The target is an antibiotic biosynthesis monooxygenase from Chloroflexota.

Target sequence: MYIVVVHSHIQPEHVERFREVTVENAEASRREAGCVRFDVIQQADDPTRFTFIEMFKSKEDGARHLETSHFTKWLEEAVPLMTEPRTRVIYQDVSLT

Starting antibody Fv, with the heavy and light chains each numbered sequentially: VH: EVQLVQSGAEVKKPGSSVKVSCKASGGVPPNLLVSWVRQAPGQGLEWMGVIRLSSGKTNYAQKFQGRVTITADESTSTAYMELSSLRSEDTAVYYCARFILHSQALDSWGQGTLVTVSS VL: NFMLTQPHSVSESPGKTVTISCTRSSGSIKRNWVQWYQQRPGSAPTTVIYENSERPSGVPDRFSGSIDSSSNSASLTISGLKTEDEADYYCQSYIVNKFVNVFGGGTKLTVL

Computed backbone of the complex, before any changes:
Amino acid sequence: MYIVVVHSHIQPEHVERFREVTVENAEASRREAGCVRFDVIQQADDPTRFTFIEMFKSKEDGARHLETSHFTKWLEEAVPLMTEPRTRVIYQDVSLT
Amino acid sequence: EVQLVQSGAEVKKPGSSVKVSCKASGGVPPNLLVSWVRQAPGQGLEWMGVIRLSSGKTNYAQKFQGRVTITADESTSTAYMELSSLRSEDTAVYYCARFILHSQALDSWGQGTLVTVSS
Amino acid sequence: NFMLTQPHSVSESPGKTVTISCTRSSGSIKRNWVQWYQQRPGSAPTTVIYENSERPSGVPDRFSGSIDSSSNSASLTISGLKTEDEADYYCQSYIVNKFVNVFGGGTKLTVL
Repeated sequence: MYIVVVHSHIQPEHVERFREVTVENAEASRREAGCVRFDVIQQADDPTRFTFIEMFKSKEDGARHLETSHFTKWLEEAVPLMTEPRTRVIYQDVSLT
Repeated sequence: EVQLVQSGAEVKKPGSSVKVSCKASGGVPPNLLVSWVRQAPGQGLEWMGVIRLSSGKTNYAQKFQGRVTITADESTSTAYMELSSLRSEDTAVYYCARFILHSQALDSWGQGTLVTVSS
Repeated sequence: NFMLTQPHSVSESPGKTVTISCTRSSGSIKRNWVQWYQQRPGSAPTTVIYENSERPSGVPDRFSGSIDSSSNSASLTISGLKTEDEADYYCQSYIVNKFVNVFGGGTKLTVL
């Protein structure tokens, strides 16, 4: 299992647009054969902060995700809305449902 | 992994044009972006422009706007860079490289093409 | 657009640590990732750092990258210097909404 946790900080005036484009990417990403999980969550007390929990069957499937047209579109539309580049951290599972 | 192989060295006269090719092979990704970067002798790297092979969409560095034309043939996975109205200052090694949008890095650099402009 | 400024040259002895700076002329260094490239004589550049601090596979962990908001700069740090590290080093950033790459002027590292 290849697990990627992504954190993004969004310019306040762009939060709604970021949500829209990110939901599109998440829905398309869940249709990838190698995608097990793709969750998007927003910090409850700070709406400018988002976390993605991405799980792929393999590292190669994670790399394939980065080459998709829906992810490329997300990069072009979502990255300009951020205050700084997103962070990505690779995790190992300890206990998953 | 994608490999980029460039056309051979060229010697050109001032006022002419040069067209350098860059063929992608191996694991050619969808939506491949190819950037062109040149390096004059003893000088630094100078970004010239980028093309998306699938659409032919380009962006050029302002310095080269009007003199550079970057094109692609998706069916052969080949990008081309043409520089017109050559001057001696255009003598350089011309590289193509894959631009990776998600990491914002250039990798899989071609071997470079020396273009010499002399009378 | 912004410029990235590097020192023209740096030098240090084998086994020591060197830091190469990359100062951004306008806007915050935090707004765009900084990549670093190594170029040995006669060769194409290779990536040693991307996304400010990430190392590609095969790049030793004695290469590290960082950014500093107060000086508005990025740094490439090479510890345990080896003679094979003697090369030119370039920083680079990408301006997403303009689709433009910016390179620093390059730094020649000499290992004495």

Every structure here is a prediction, and every statement about binding is inferred from those models rather than measured.

## Candidate 1: heavy N31D + light R31K

Heavy N31, in CDR-H1, only grazes target E67, T68, S69 and T72. Light R31, in CDR-L1, is more involved, lying against target T83 and hydrogen bonding to its backbone.

Predicted affinity decreases, so the starting design remains the parent sequence. The variant cannot be placed reliably on the target, which leaves its contacts unknown. Lysine keeps the charge of arginine but lacks its flat, hydrogen-bonding guanidinium group. That could matter here, though this pair alone cannot tell us which mutation is responsible.

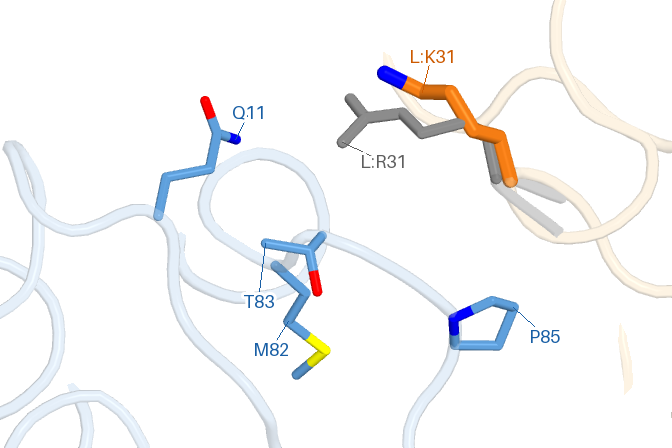
Light R31K, with the old side chain in gray, the new one in orange, and target Q11, M82, T83 and P85 in blue. Dashes in these pictures mark polar contacts in a single prediction; only those that persist from model to model count as bonds in the text.

## Candidate 2: light R31K

Here the lysine comes alone, replacing the arginine that reaches the backbone of the target loop at T83.

Predicted affinity decreases sharply, again without a dependable model of the complex. Positive charge is apparently not enough, and the reach and hydrogen-bond geometry of arginine are probably what count. The milder loss in candidate 1 hints that heavy N31D offsets some of the damage, but there are no contacts to show how.

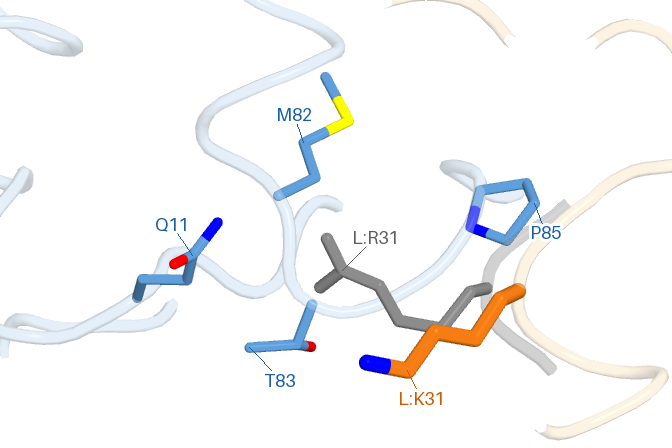
Light R31K beside target Q11, M82, T83 and P85.

## Candidate 3: light R31Y

Tyrosine takes the place of the same arginine next to target T83, offering a flat ring and a hydroxyl but no charge.

The result is a large decrease in predicted affinity, and the binding mode is uncertain. A likely reason is that a rigid ring cannot steer its hydroxyl to the backbone that the flexible arginine reaches.

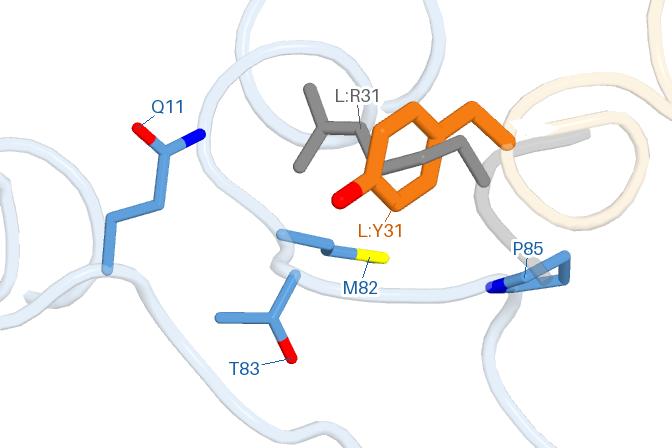
Light R31Y with target Q11, M82, T83 and P85.

## Candidate 4: light W33D

Light W33 is a framework residue just past CDR-L1, and it rests against target P85. The mutation exchanges its indole for a short acidic side chain.

Predicted affinity decreases steeply, and no trustworthy arrangement of the complex emerges. Proline rings sit well on aromatic faces, and aspartate offers no such surface. It would also be costly to take out of water, so both effects may contribute.

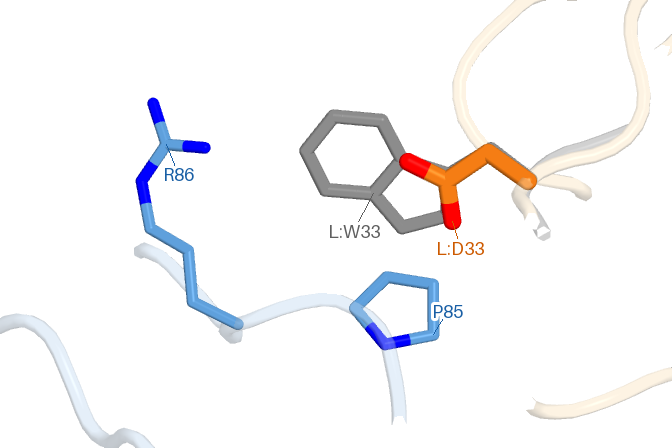
Light W33D near target P85 and R86.

## Candidate 5: light R31E

This mutation reverses the charge of the residue that hydrogen bonds to the backbone of target T83.

Predicted affinity decreases by a wide margin, with the new contacts unresolved. Glutamate cannot donate a hydrogen bond to a backbone carbonyl, and nearby target E84 may repel it. Since lysine and tyrosine also fare badly, the simplest common explanation is loss of the guanidinium group.

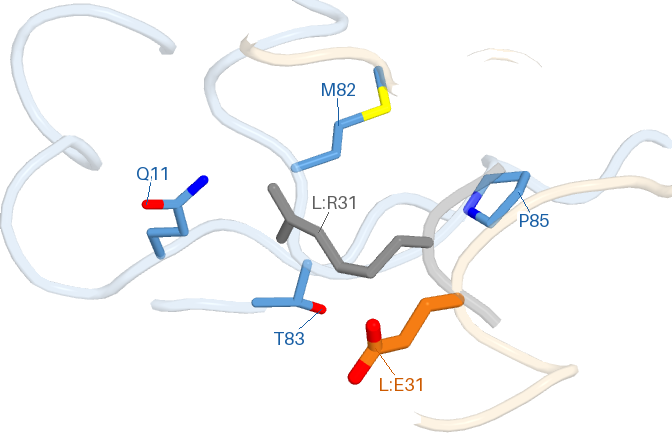
Light R31E alongside target Q11, M82, T83 and P85.

## Candidate 6: light K30V

Light K30, in CDR-L1, makes only glancing contact with target E84 and P85. Valine is shorter, uncharged and branched close to the backbone.

There is a large decrease in predicted affinity, and the model does not settle on a clear placement. The faint original contacts do not explain a loss this size. Lysine may provide a longer-range attraction to target E84, or valine may distort the loop that presents light R31.

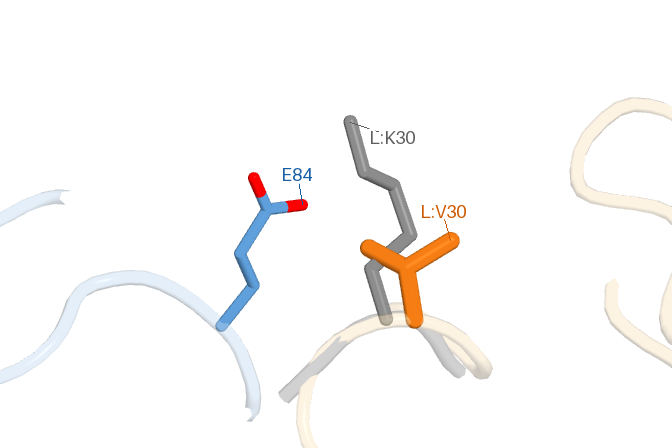
Light K30V and target E84.

## Candidate 7: heavy P29E + heavy R52P

Heavy P29, in CDR-H1, just brushes target E67. Heavy R52, in CDR-H2, forms a salt bridge with target E76.

Together the mutations decrease predicted affinity greatly and leave no reliable structure to inspect. Proline cannot keep the salt bridge and may strain CDR-H2, while the new glutamate would bring negative charge toward target E67. Either mutation could account for the loss.

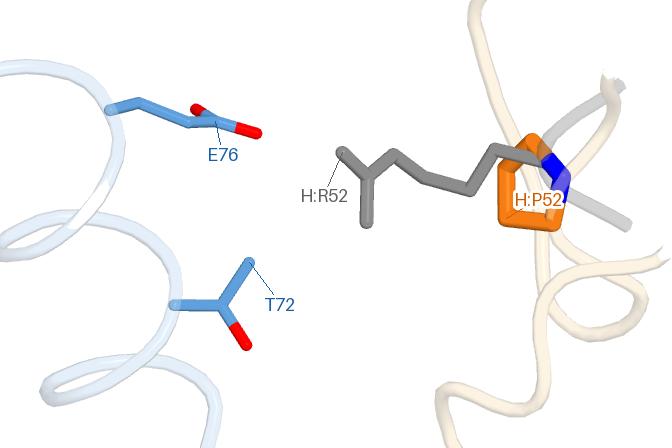
Heavy R52P with target T72 and E76.

## Candidate 8: heavy H102Y + light R31Q

Heavy H102, in CDR-H3, nestles against L66 and F71 on the helical part of the target. It becomes a larger aromatic residue, while light R31, the partner of target T83, becomes a neutral amide.

Predicted affinity decreases markedly, and the docking is too uncertain to read. Given the other replacements of light R31, glutamine alone could be enough to explain this, so we learn little about the tyrosine.

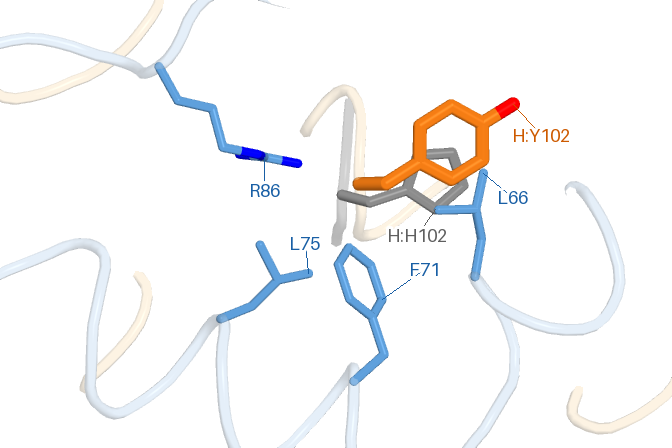
Heavy H102Y among target L66, F71, L75 and R86.

## Candidate 9: heavy L101W

Heavy L101, in CDR-H3, makes a leucine-to-leucine contact with target L75. Tryptophan keeps the position hydrophobic and adds considerable bulk.

A large decrease in predicted affinity follows, with no well-defined complex. The space against this helix probably fits a medium-sized aliphatic side chain, and an indole may push the surfaces apart.

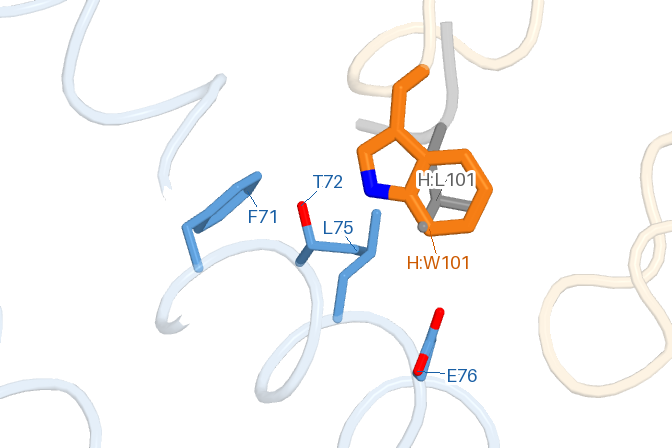
Heavy L101W beside target F71, T72, L75 and E76.

## Candidate 10: heavy P29R + heavy H102M

Arginine replaces the proline that skims target E67, and flexible methionine replaces the histidine lying against target L66 and F71.

Predicted affinity decreases, and the parent sequence is still the starting design. The new contacts cannot be assigned with confidence. Methionine may fit less precisely than the histidine ring, or removing proline may loosen CDR-H1. Any attraction between the arginine and target E67 is not enough to produce a net gain.

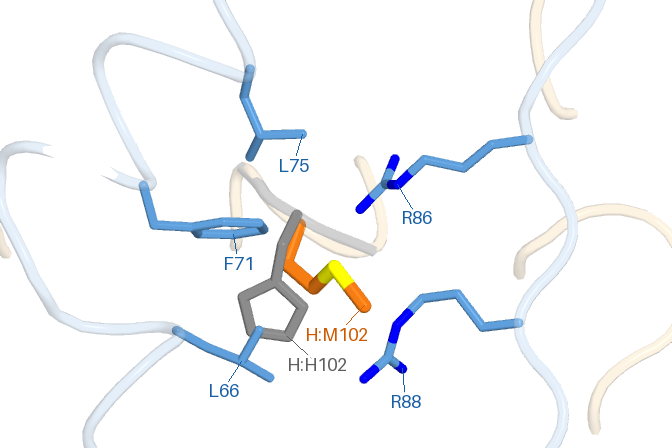
Heavy H102M with target L66, F71, L75, R86 and R88.

## Candidate 11: light N32S

Light N32 sits in CDR-L1 between light R31 and W33, in marginal contact with target P85. Serine is also polar, but smaller.

Predicted affinity increases substantially, and this candidate becomes the parent sequence. The serine itself contacts target P85 just as lightly. The change shows up next door, where light R31 gains a hydrogen bond to the backbone of target P80. The smaller residue plausibly lets CDR-L1 settle so that the arginine is better placed.

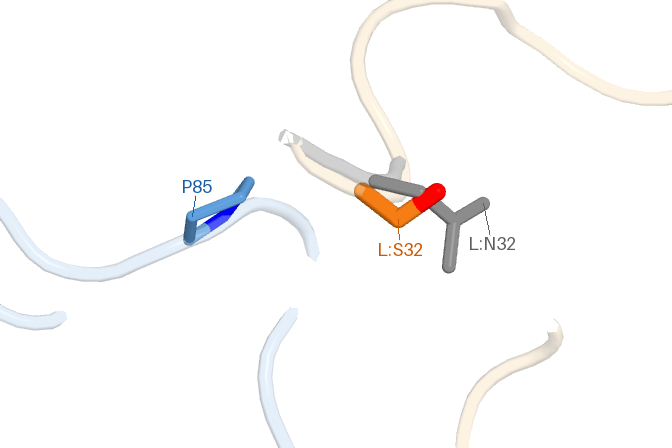
Light N32S next to target P85.

## Candidate 12: heavy N31L + heavy Q104M

In the new parent sequence, heavy N31 hydrogen bonds to the backbone of target E67, and heavy Q104, in CDR-H3, lies at the fringe of target V79. Both amides become hydrophobic side chains.

The pair increases predicted affinity, and both mutations are carried forward. Leucine gives up the hydrogen bond and lies against target S69 and T72, while methionine has no persistent contact with the target. Elsewhere, light F99 gains contact with target V79 and heavy H102 loses contact with target L75. The new packing seems to outweigh what is lost, but the credit cannot be assigned to either mutation.

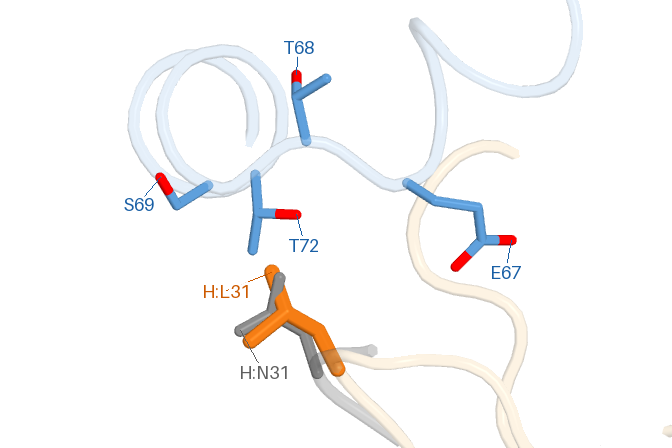
Heavy N31L near target E67, T68, S69 and T72.

## Candidate 13: heavy H102Y + light S32N

Heavy H102 now sits against target L66 and F71 and makes a backbone hydrogen bond to target R86. It becomes tyrosine, while light S32, at the edge of target P85, reverts to asparagine.

Predicted affinity decreases strongly, so neither mutation is kept. Tyrosine contacts target L66, F71 and L75, but the hydrogen bond to R86 is gone. The asparagine still only grazes target P85. Heavy L101 picks up target E76, whereas light F99 loses its contacts with target E76 and V79. Undoing the favorable serine could explain much of the decrease. Tyrosine may also shift CDR-H3, although its own effect is not isolated.

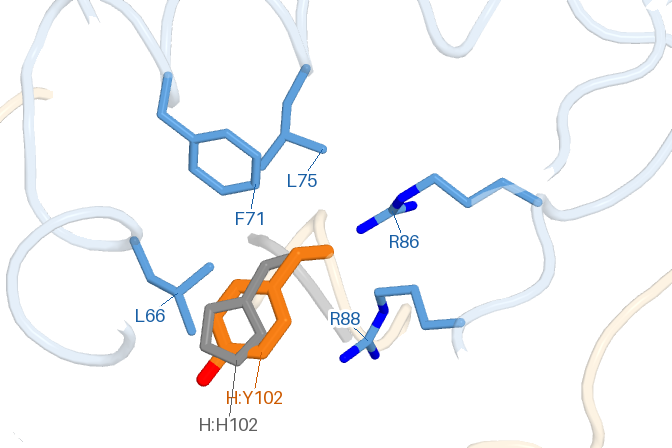
Heavy H102Y with target L66, F71, L75, R86 and R88.

## Candidate 14: heavy L33E

Heavy L33, in CDR-H1, has no consistent contact with the target. The mutation puts a negative charge at this hydrophobic position.

Predicted affinity increases, and the mutation joins the parent sequence. Glutamate makes no lasting target contact either, but heavy L32 now rests on target E67 and heavy K57 forms a salt bridge with target E76. The benefit therefore looks indirect, perhaps arising from a change in how CDR-H1 and CDR-H2 sit together.

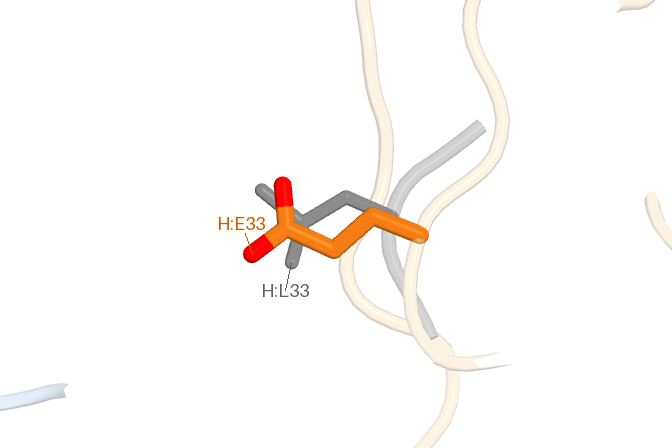
Heavy L33E, with no target residue close enough to be drawn.

## Candidate 15: heavy S55D

Heavy S55, in CDR-H2, also lacks a stable target contact. Aspartate adds a negative charge to this loop.

Predicted affinity decreases sharply, and the parent sequence stays as it is. Aspartate does not engage the target, and the salt bridge between light E51 and target R88 disappears. The local contacts do not explain that loss on the other chain. One possibility is that an acid near heavy R52 and K57 weakens the attraction of CDR-H2 to target E76 and tilts the Fv.

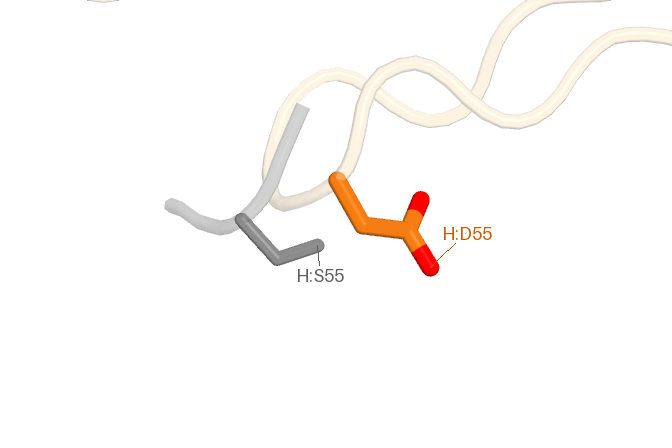
Heavy S55D, with no target residue near enough to appear.

## The final design

The best design overall is candidate 14, which carries heavy N31L + heavy L33E + heavy Q104M + light N32S. Its predicted affinity is far higher than that of the starting design, and its interface is modelled with confidence.

Final sequence: VH: EVQLVQSGAEVKKPGSSVKVSCKASGGVPPLLEVSWVRQAPGQGLEWMGVIRLSSGKTNYAQKFQGRVTITADESTSTAYMELSSLRSEDTAVYYCARFILHSMALDSWGQGTLVTVSS VL: NFMLTQPHSVSESPGKTVTISCTRSSGSIKRSWVQWYQQRPGSAPTTVIYENSERPSGVPDRFSGSIDSSSNSASLTISGLKTEDEADYYCQSYIVNKFVNVFGGGTKLTVL

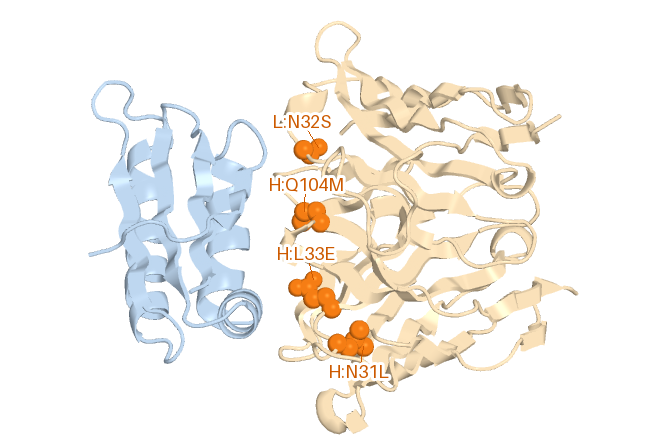
The whole final complex, with the target in pale blue, the binder in pale orange and the side chains that differ from the start as orange spheres.

## What this target wants from a binder

Along the target stretch from P80 to P85, the predictions favor a long hydrogen-bond donor and an aromatic face. In the final model light R31 bonds to the backbone of target P80 and M82, and light W33 covers target P85. Lysine, tyrosine and glutamate are poor substitutes for that arginine, as is aspartate for the tryptophan. Beside them, serine is favored over asparagine at light 32, and lysine over valine at light 30.

On the helical surface, the predictions favor closely fitted aliphatic and ring side chains. Heavy L101 meets target L75, and heavy H102 meets target L66 and F71 while making a backbone hydrogen bond to R86. Light V96 lies against target V79 and P80, and light F99 against target E76 and V79. Tryptophan is best avoided at heavy 101. Histidine is the safer choice at heavy 102, although its replacements appear only alongside other mutations.

Around this core, the models favor complementary charges, with heavy K57 pairing with target E76 and light E51 with target R88. Heavy R52 supplies the bridge to E76 in the starting design, so it seems sensible to keep CDR-H2 basic and to avoid aspartate at heavy 55. The predictions also reward attention to residues that hardly meet the target, such as serine at light 32 and glutamate at heavy 33, which appear to help by positioning the side chains that do.